# A nanobody against the ribosomal silencing factor RsfS

A tryptophan on a β-strand of RsfS, a ribosomal silencing factor from the Bacteroidota/Chlorobiota group, is the landmark of this site. Around it lie hydrophobic side chains, a few charges and a loop bearing a second tryptophan. All structures and effects here are computed rather than measured, so real binding may differ.

Target: MLASFCAKITEEKLAHEVLILNLTEIEVSPSDYFVICSCDSDVQIAAVVDEIMFECRESDIKKPRVEGLKGGTWVILDFFDVVVHVMHKKARDFYKLEKLWGDAVFSKLSKSGRTITIKNDELKSLLM

Starting nanobody: EVQLVESGGGLVQAGGSLRLSCVASGITLSDLQNAWYRQPPGNERDWVATILVEFTFYADSVKGRFTVSRDNAKNTLYLQMNSLEPEDTATYYCWDKANKIWGQGTLVTVSS

In silico complex, binder last:
Amino acid sequence: MLASFCAKITEEKLAHEVLILNLTEIEVSPSDYFVICSCDSDVQIAAVVDEIMFECRESDIKKPRVEGLKGGTWVILDFFDVVVHVMHKKARDFYKLEKLWGDAVFSKLSKSGRTITIKNDELKSLLM
Amino acid sequence: EVQLVESGGGLVQAGGSLRLSCVASGITLSDLQNAWYRQPPGNERDWVATILVEFTFYADSVKGRFTVSRDNAKNTLYLQMNSLEPEDTATYYCWDKANKIWGQGTLVTVSS
């Protein structure tokens, strides 16, 4: 699954607050999934983006559209069905994509790399 | 008092162009998600285009022909539609995700 593939790479590059949002049950959205992660610097953002691009090439995955906001605080990799958001922690906190897409099904990766749906009190805490 | 109002629809020949506008009042469109949807006669609403902050996304059927944009100073969402085809005939709606409101729609008819 492309979304979990990308999410694992972001964690390997030490991004944090990594979430997978399933948008398939929302009113027609721009994609089926978002992957969202937080980085501490623009250098780390570039490294995450570069590693995803490298791993896609190594796995024969079609190259995504890569686009960033001026200033380098938020870069997307648009695979059409999956959009990966690589964000500086300040941009993550400002735009609050979790709340904007609060009607998505949220998942995270376990320590073993399994996808775990976020439910109940954890979900409520995340969307506060 | 809070509303989205679309305009710019009309009858156009295939190959033509139209620019739709969606003016917001009582809310601010800037820095959130806005979208264009369309409802062909007798069919369900289909997604057309989305703008998220400055990122734009398009349905495959309109990619390369339509451009979504937003002018924050005018509190207005735009859809520039080029190379129109009869299949583009629909009522076009703007959507604001933050406030979960639809406009009333503007009819676009593309004749062959």

Numbering is sequential along each chain, not by an antibody scheme. Swaps are always in the binder, and each variant is made from and compared with the working design, the best so far.

## CDR2 and the surrounding loops

As a result of F57S and K97R, much of the predicted affinity is lost. The binder's F57 in CDR2 rests on target P30, I76 and V83, while its K97 in CDR3 lies against target L100 and W101 and forms a salt bridge with D103. Serine gives up the ring and arginine keeps the charge in a bulkier group. No reliable pose emerges, and either swap could be responsible.

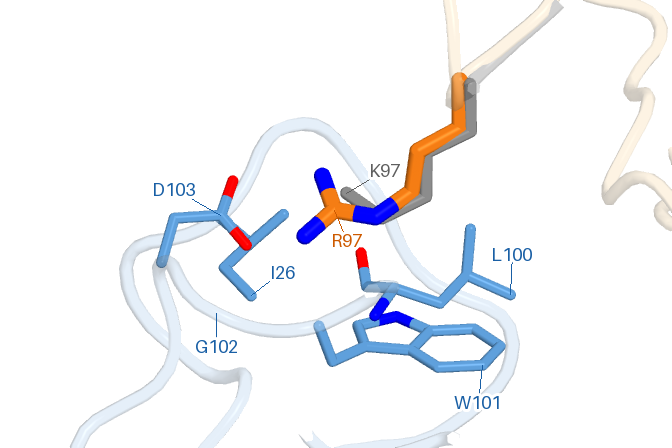
K97R overlaid on the earlier pose near target L100, W101 and D103, with the old side chain gray, the new one orange and target residues blue. Only one of the repeated predictions is pictured each time, with dashes for its possible hydrogen bonds; the text counts only contacts that most of the models share.

F55I in the binder sharply weakens modelled binding. The CDR2 phenylalanine spans target E67, G68, L69, W74 and I76, and with isoleucine the complex becomes uncertain. A flat ring probably fits over the glycine and against the tryptophan better than a branched chain.

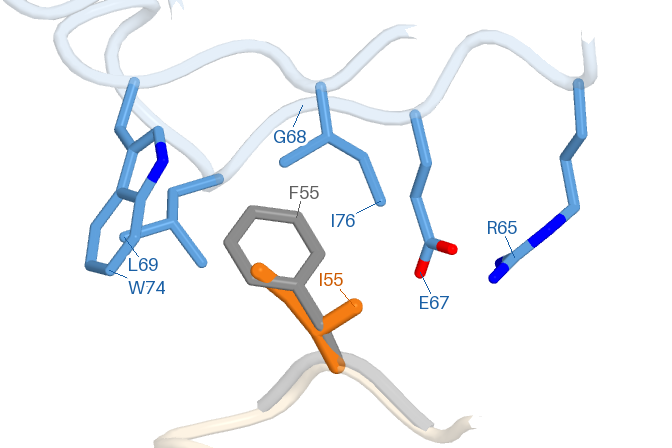
F55I overlaid on the earlier pose, with target G68, L69, W74 and I76.

What D31K and F55L are predicted to do to binding is weaken it greatly. Binder D31 in CDR1 only grazes target Y95, so losing the ring at 55 is the likelier cause, though the charge reversal may contribute. The variant has no dependable placement.

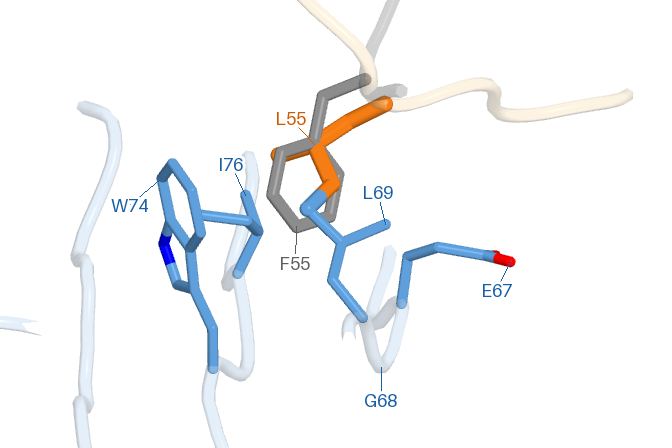
F55L with target E67, G68, L69, W74 and I76.

Adding L32Y and F55G should make binding far weaker. Tyrosine enlarges a CDR1 residue that just brushes target L100, and glycine removes the whole side chain covering the W74 patch. The pose is unresolved and the two effects cannot be separated.

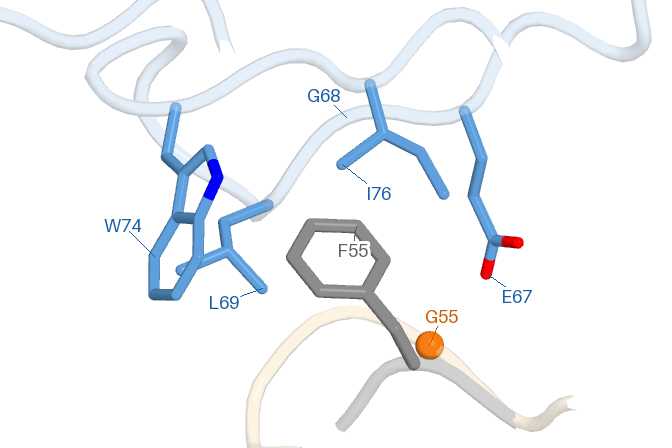
F55G overlaid on the earlier pose, with target G68, L69, W74 and I76.

With E54D, predicted affinity falls steeply. Binder E54 in CDR2 leans on target L69, and aspartate leaves no trustworthy pose. Since the charge is unchanged, the extra methylene may matter for reach or loop shape.

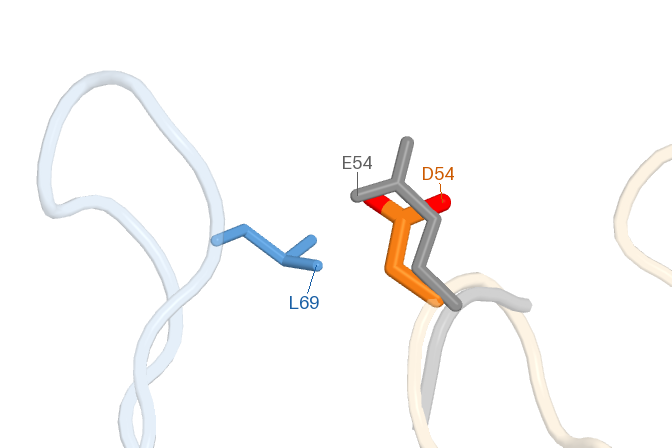
E54D overlaid on the earlier pose beside target L69.

F55S with K97F severely weakens computed binding. A small polar group replaces the ring by target W74, and a ring replaces the lysine paired with target D103. No convincing complex forms, and neither swap can be blamed alone.

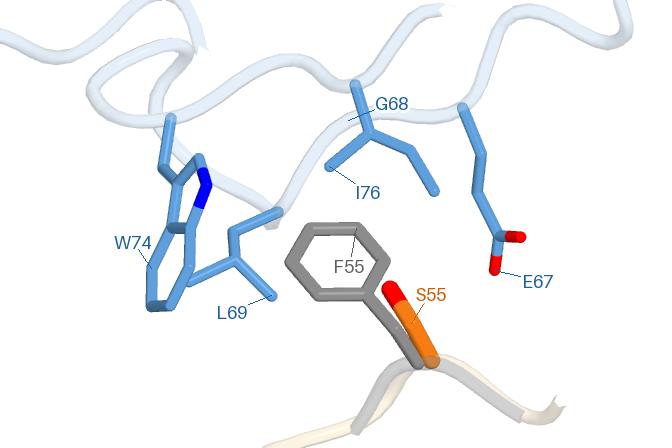
F55S overlaid on the earlier pose, with target E67, G68, W74 and I76.

The expected effect of D31F is to weaken binding greatly. The aspartate hardly meets target Y95, yet phenylalanine leaves the pose uncertain. The contacts do not explain this.

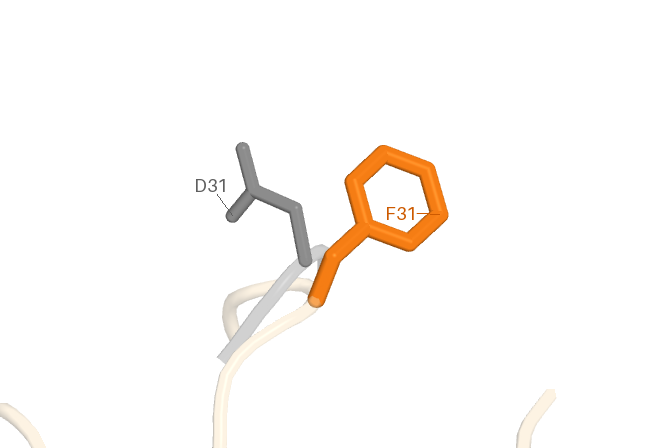
D31F overlaid on the earlier pose, with no target residue near enough to draw.

Introducing V53Y and F57V should make binding much weaker. Binder V53 in CDR2 sits against target W74 and Y95, where tyrosine may be too large, while valine at 57 offers less surface to target I76 and V83. Either could account for the lack of a settled pose.

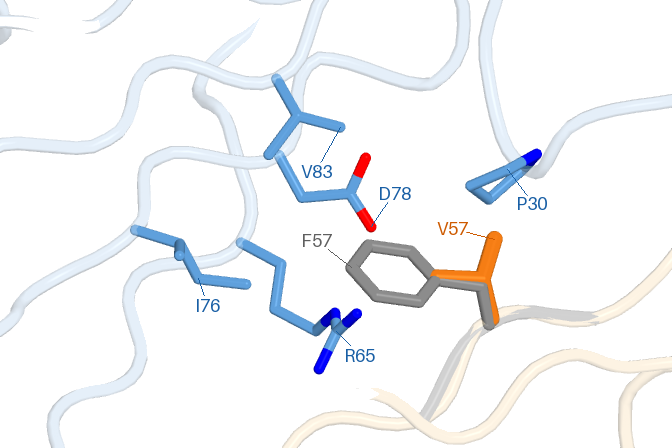
F57V overlaid on the earlier pose, with target P30, I76 and V83.

## CDR3 at the target's W101 loop

As a result of K97Q, predicted affinity is gained. Glutamine gives up the salt bridge with target D103, keeps the packing on L100 and W101, and hydrogen bonds to the L100 backbone. A neutral amide seems to suit this partly hydrophobic spot better than a charge.

Elsewhere, binder Q33 gains a hydrogen bond to target W101, binder Y37 gains one to the backbone of target S29, and binder W47 meets target F80. Binder F57 loses touch with target P30. K97Q enters the working design.

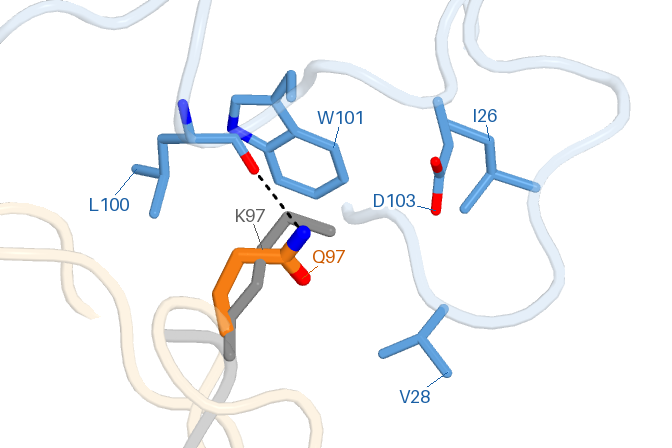
K97Q with target V28, L100, W101 and D103.

## CDR2 on the strand face

L52H in the binder strongly weakens predicted binding. The CDR2 leucine lies on target W74, and histidine yields no reliable pose. Its polar ring is probably a poor match for this hydrophobic surface.

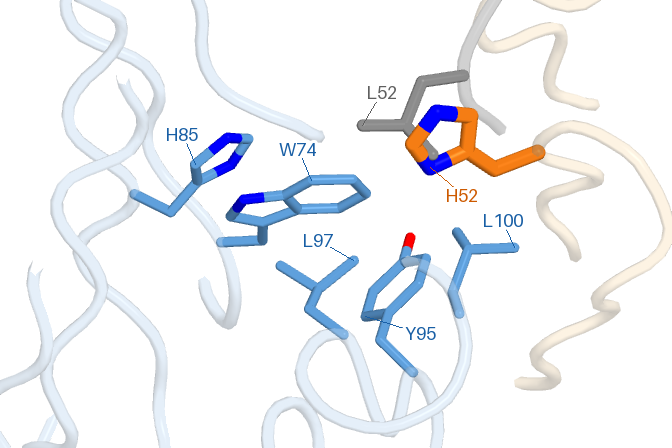
L52H with target W74, H85, Y95, L97 and L100.

What F55M and Y58H do to modelled binding is weaken it drastically. Binder Y58 in CDR2 only skims target F80, whereas F55 covers the W74 patch. With both rings replaced, the complex is ill defined.

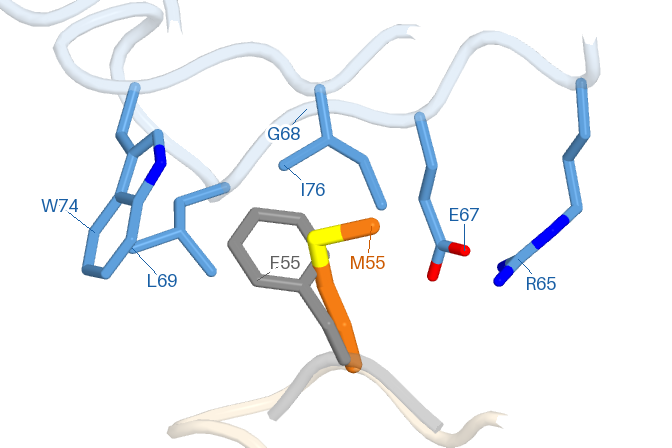
F55M overlaid on the earlier pose, with target G68, L69, W74 and I76.

F55M alone should also make binding far weaker. The pose is again uncertain, so this swap suffices without Y58H. As with isoleucine, hydrophobicity apparently cannot stand in for the flat aromatic face against target G68 and W74.

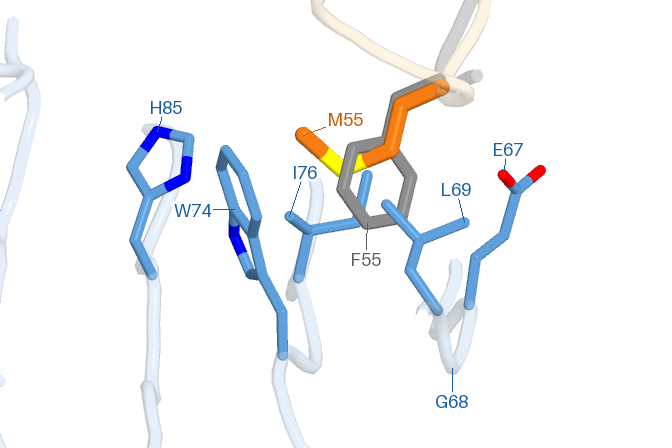
F55M with target G68, L69, W74, I76 and H85.

With F57D, much of the computed affinity is lost. Binder F57 now rests on target I76, D78 and V83, and aspartate gives no credible pose. It likely both sacrifices hydrophobic packing and repels D78.

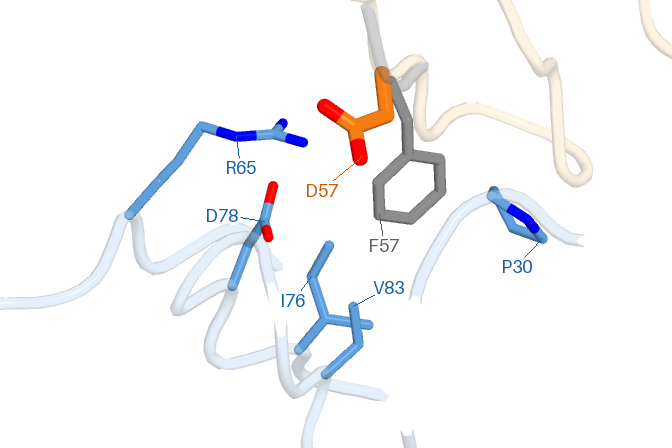
F57D overlaid on the earlier pose, with target I76, D78 and V83.

## CDR1 and CDR3 beside target L100 and W101

D31T with A98G leaves predicted binding about as it is. Threonine at 31 has no lasting target contact, and glycine at 98 in CDR3 grazes target L100 just as alanine does. Binder L32 picks up target Y95 without a clear benefit, and neither swap is kept.

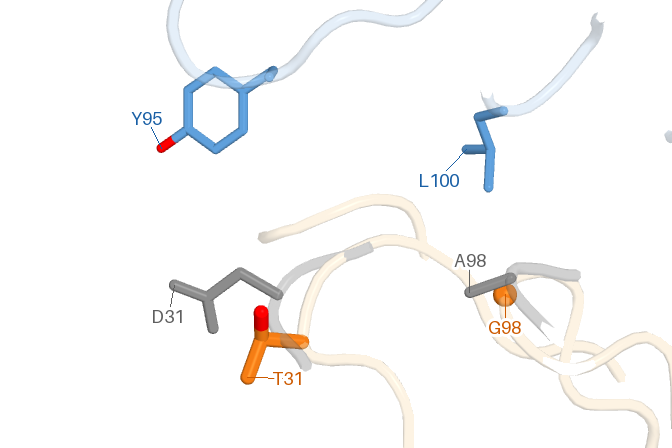
D31T and A98G with target Y95 and L100.

What Q33S and A98G are expected to do to binding is strengthen it. Serine at 33 in CDR1 loses the hydrogen bond to target W101 but still lies against it, and position 98 remains marginal. Binder L52 now reaches target W101 too, while binder K100 loses a salt bridge with target D103.

The smaller serine may let the tryptophan settle nearer CDR2, but Q33S is never tested alone, so the credit belongs to the pair. Both swaps join the working design.

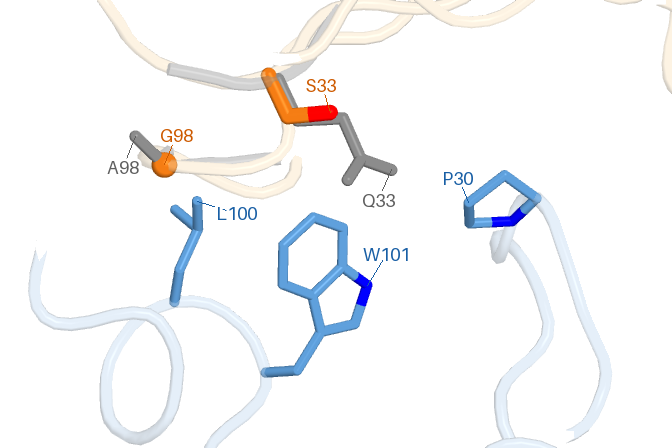
Q33S and A98G with target P30, L100 and W101.

Adding S33H should make binding much weaker. Histidine still packs on target W101, so the contacts give no clear reason. A rigid ring may fit poorly where a small serine or flexible glutamine is accommodated.

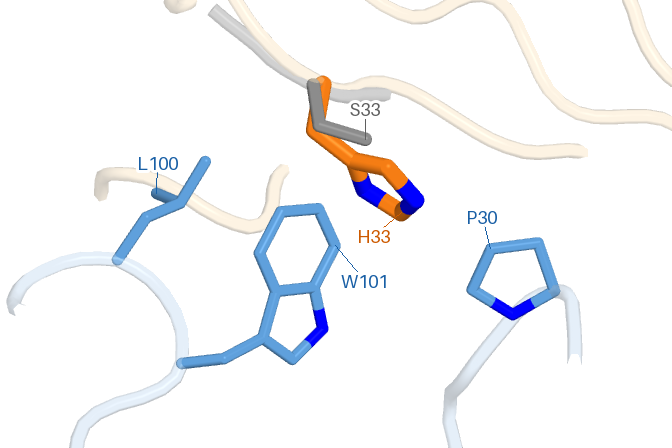
S33H with target P30, L100 and W101.

As a result of L32Y and K100L, predicted affinity drops heavily. Binder L32 now packs on target L100, where tyrosine may crowd, and leucine removes the charge of binder K100, a CDR3 residue at the fringe of target L100 and D103. No firm pose results, and the cause could be either swap.

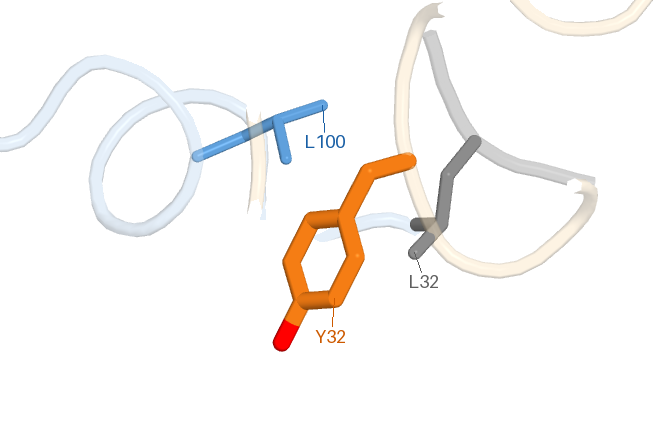
L32Y overlaid on the earlier pose beside target L100.

## Binder position 57 and the target's D78 patch

F57Q in the binder greatly weakens modelled binding. Glutamine hydrogen bonds to target D78 but abandons the packing on I76 and V83. The pose shifts, and binder L52, V53 and E54 lose target W101, Y95 and L69 respectively. The phenyl ring appears to hold CDR2 in place as one polar bond cannot.

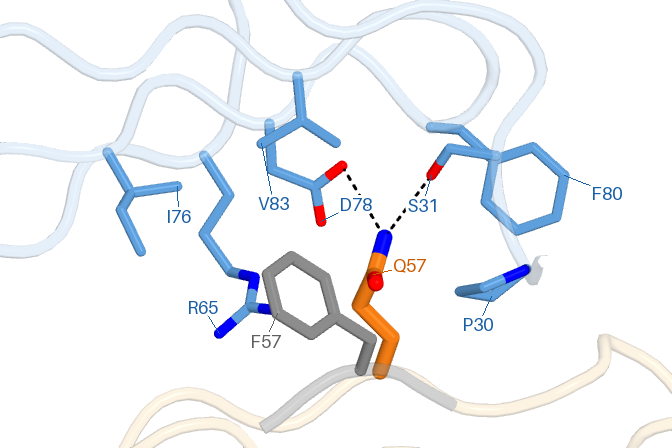
F57Q with target R65, I76, D78, F80 and V83.

The predicted effect of S33V and F57Y is to weaken binding greatly. Valine still meets target W101, and tyrosine still covers target I76, D78 and V83, so the contacts do not account for the loss. Branching at 33 or the added hydroxyl at 57 could be at fault.

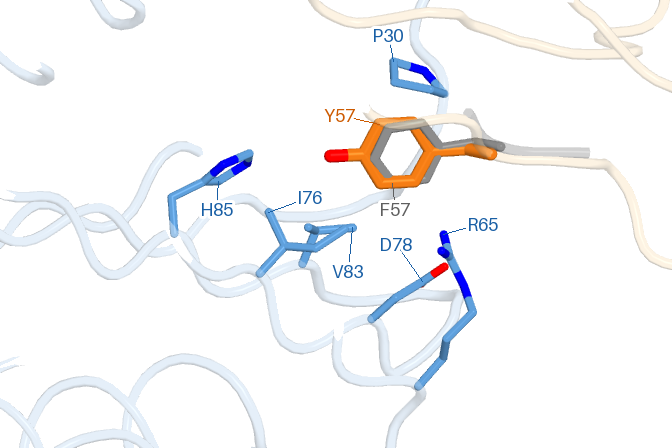
F57Y with target R65, I76, D78, V83 and H85.

## The assembled interface

The best design overall carries Q33S, K97Q and A98G. It is predicted to bind far better than the starting nanobody, with a confidently modelled interface.

Final nanobody: EVQLVESGGGLVQAGGSLRLSCVASGITLSDLSNAWYRQPPGNERDWVATILVEFTFYADSVKGRFTVSRDNAKNTLYLQMNSLEPEDTATYYCWDQGNKIWGQGTLVTVSS

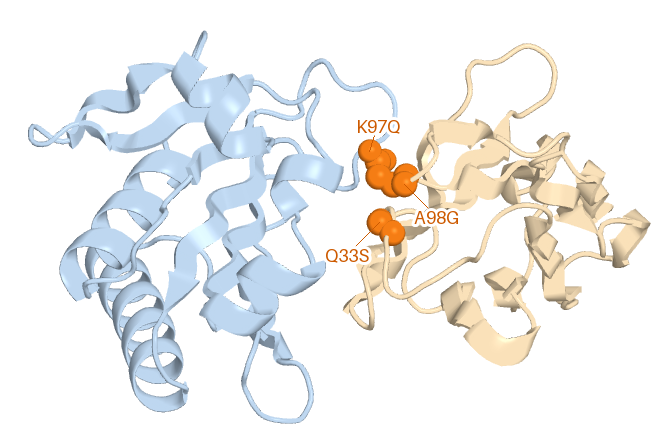
The whole final complex, with the target pale blue, the binder pale orange and side chains that differ from the start as orange spheres.

## What RsfS wants from a binder

The predictions favor a largely hydrophobic CDR2 on the target's strands. Binder F55 supplies a flat ring over target G68, L69, W74 and I76, and binder F57 supplies another on target I76, D78 and V83. Between and around them, the favored binder residues are leucine at 52 against target W74 and W101, valine at 53 by target Y95, and full-length glutamate at 54 on target L69.

At target L100 and W101, the models prefer neutral glutamine at binder position 97, bonded to the target backbone, and serine at 33 together with glycine at 98. Salt bridges to target D103 appear dispensable. Binder Y37, W47, T50, W95 and W102 cover the target loop from V28 to P30, though no swap tests them.

The predictions argue against non-aromatic residues at binder position 55, acid or amide side chains at 57, histidine at 33 or 52, a shortened 54, and phenylalanine at 31. Tyrosine at 32, 53 or 57 is also suspect, but appears only alongside other swaps.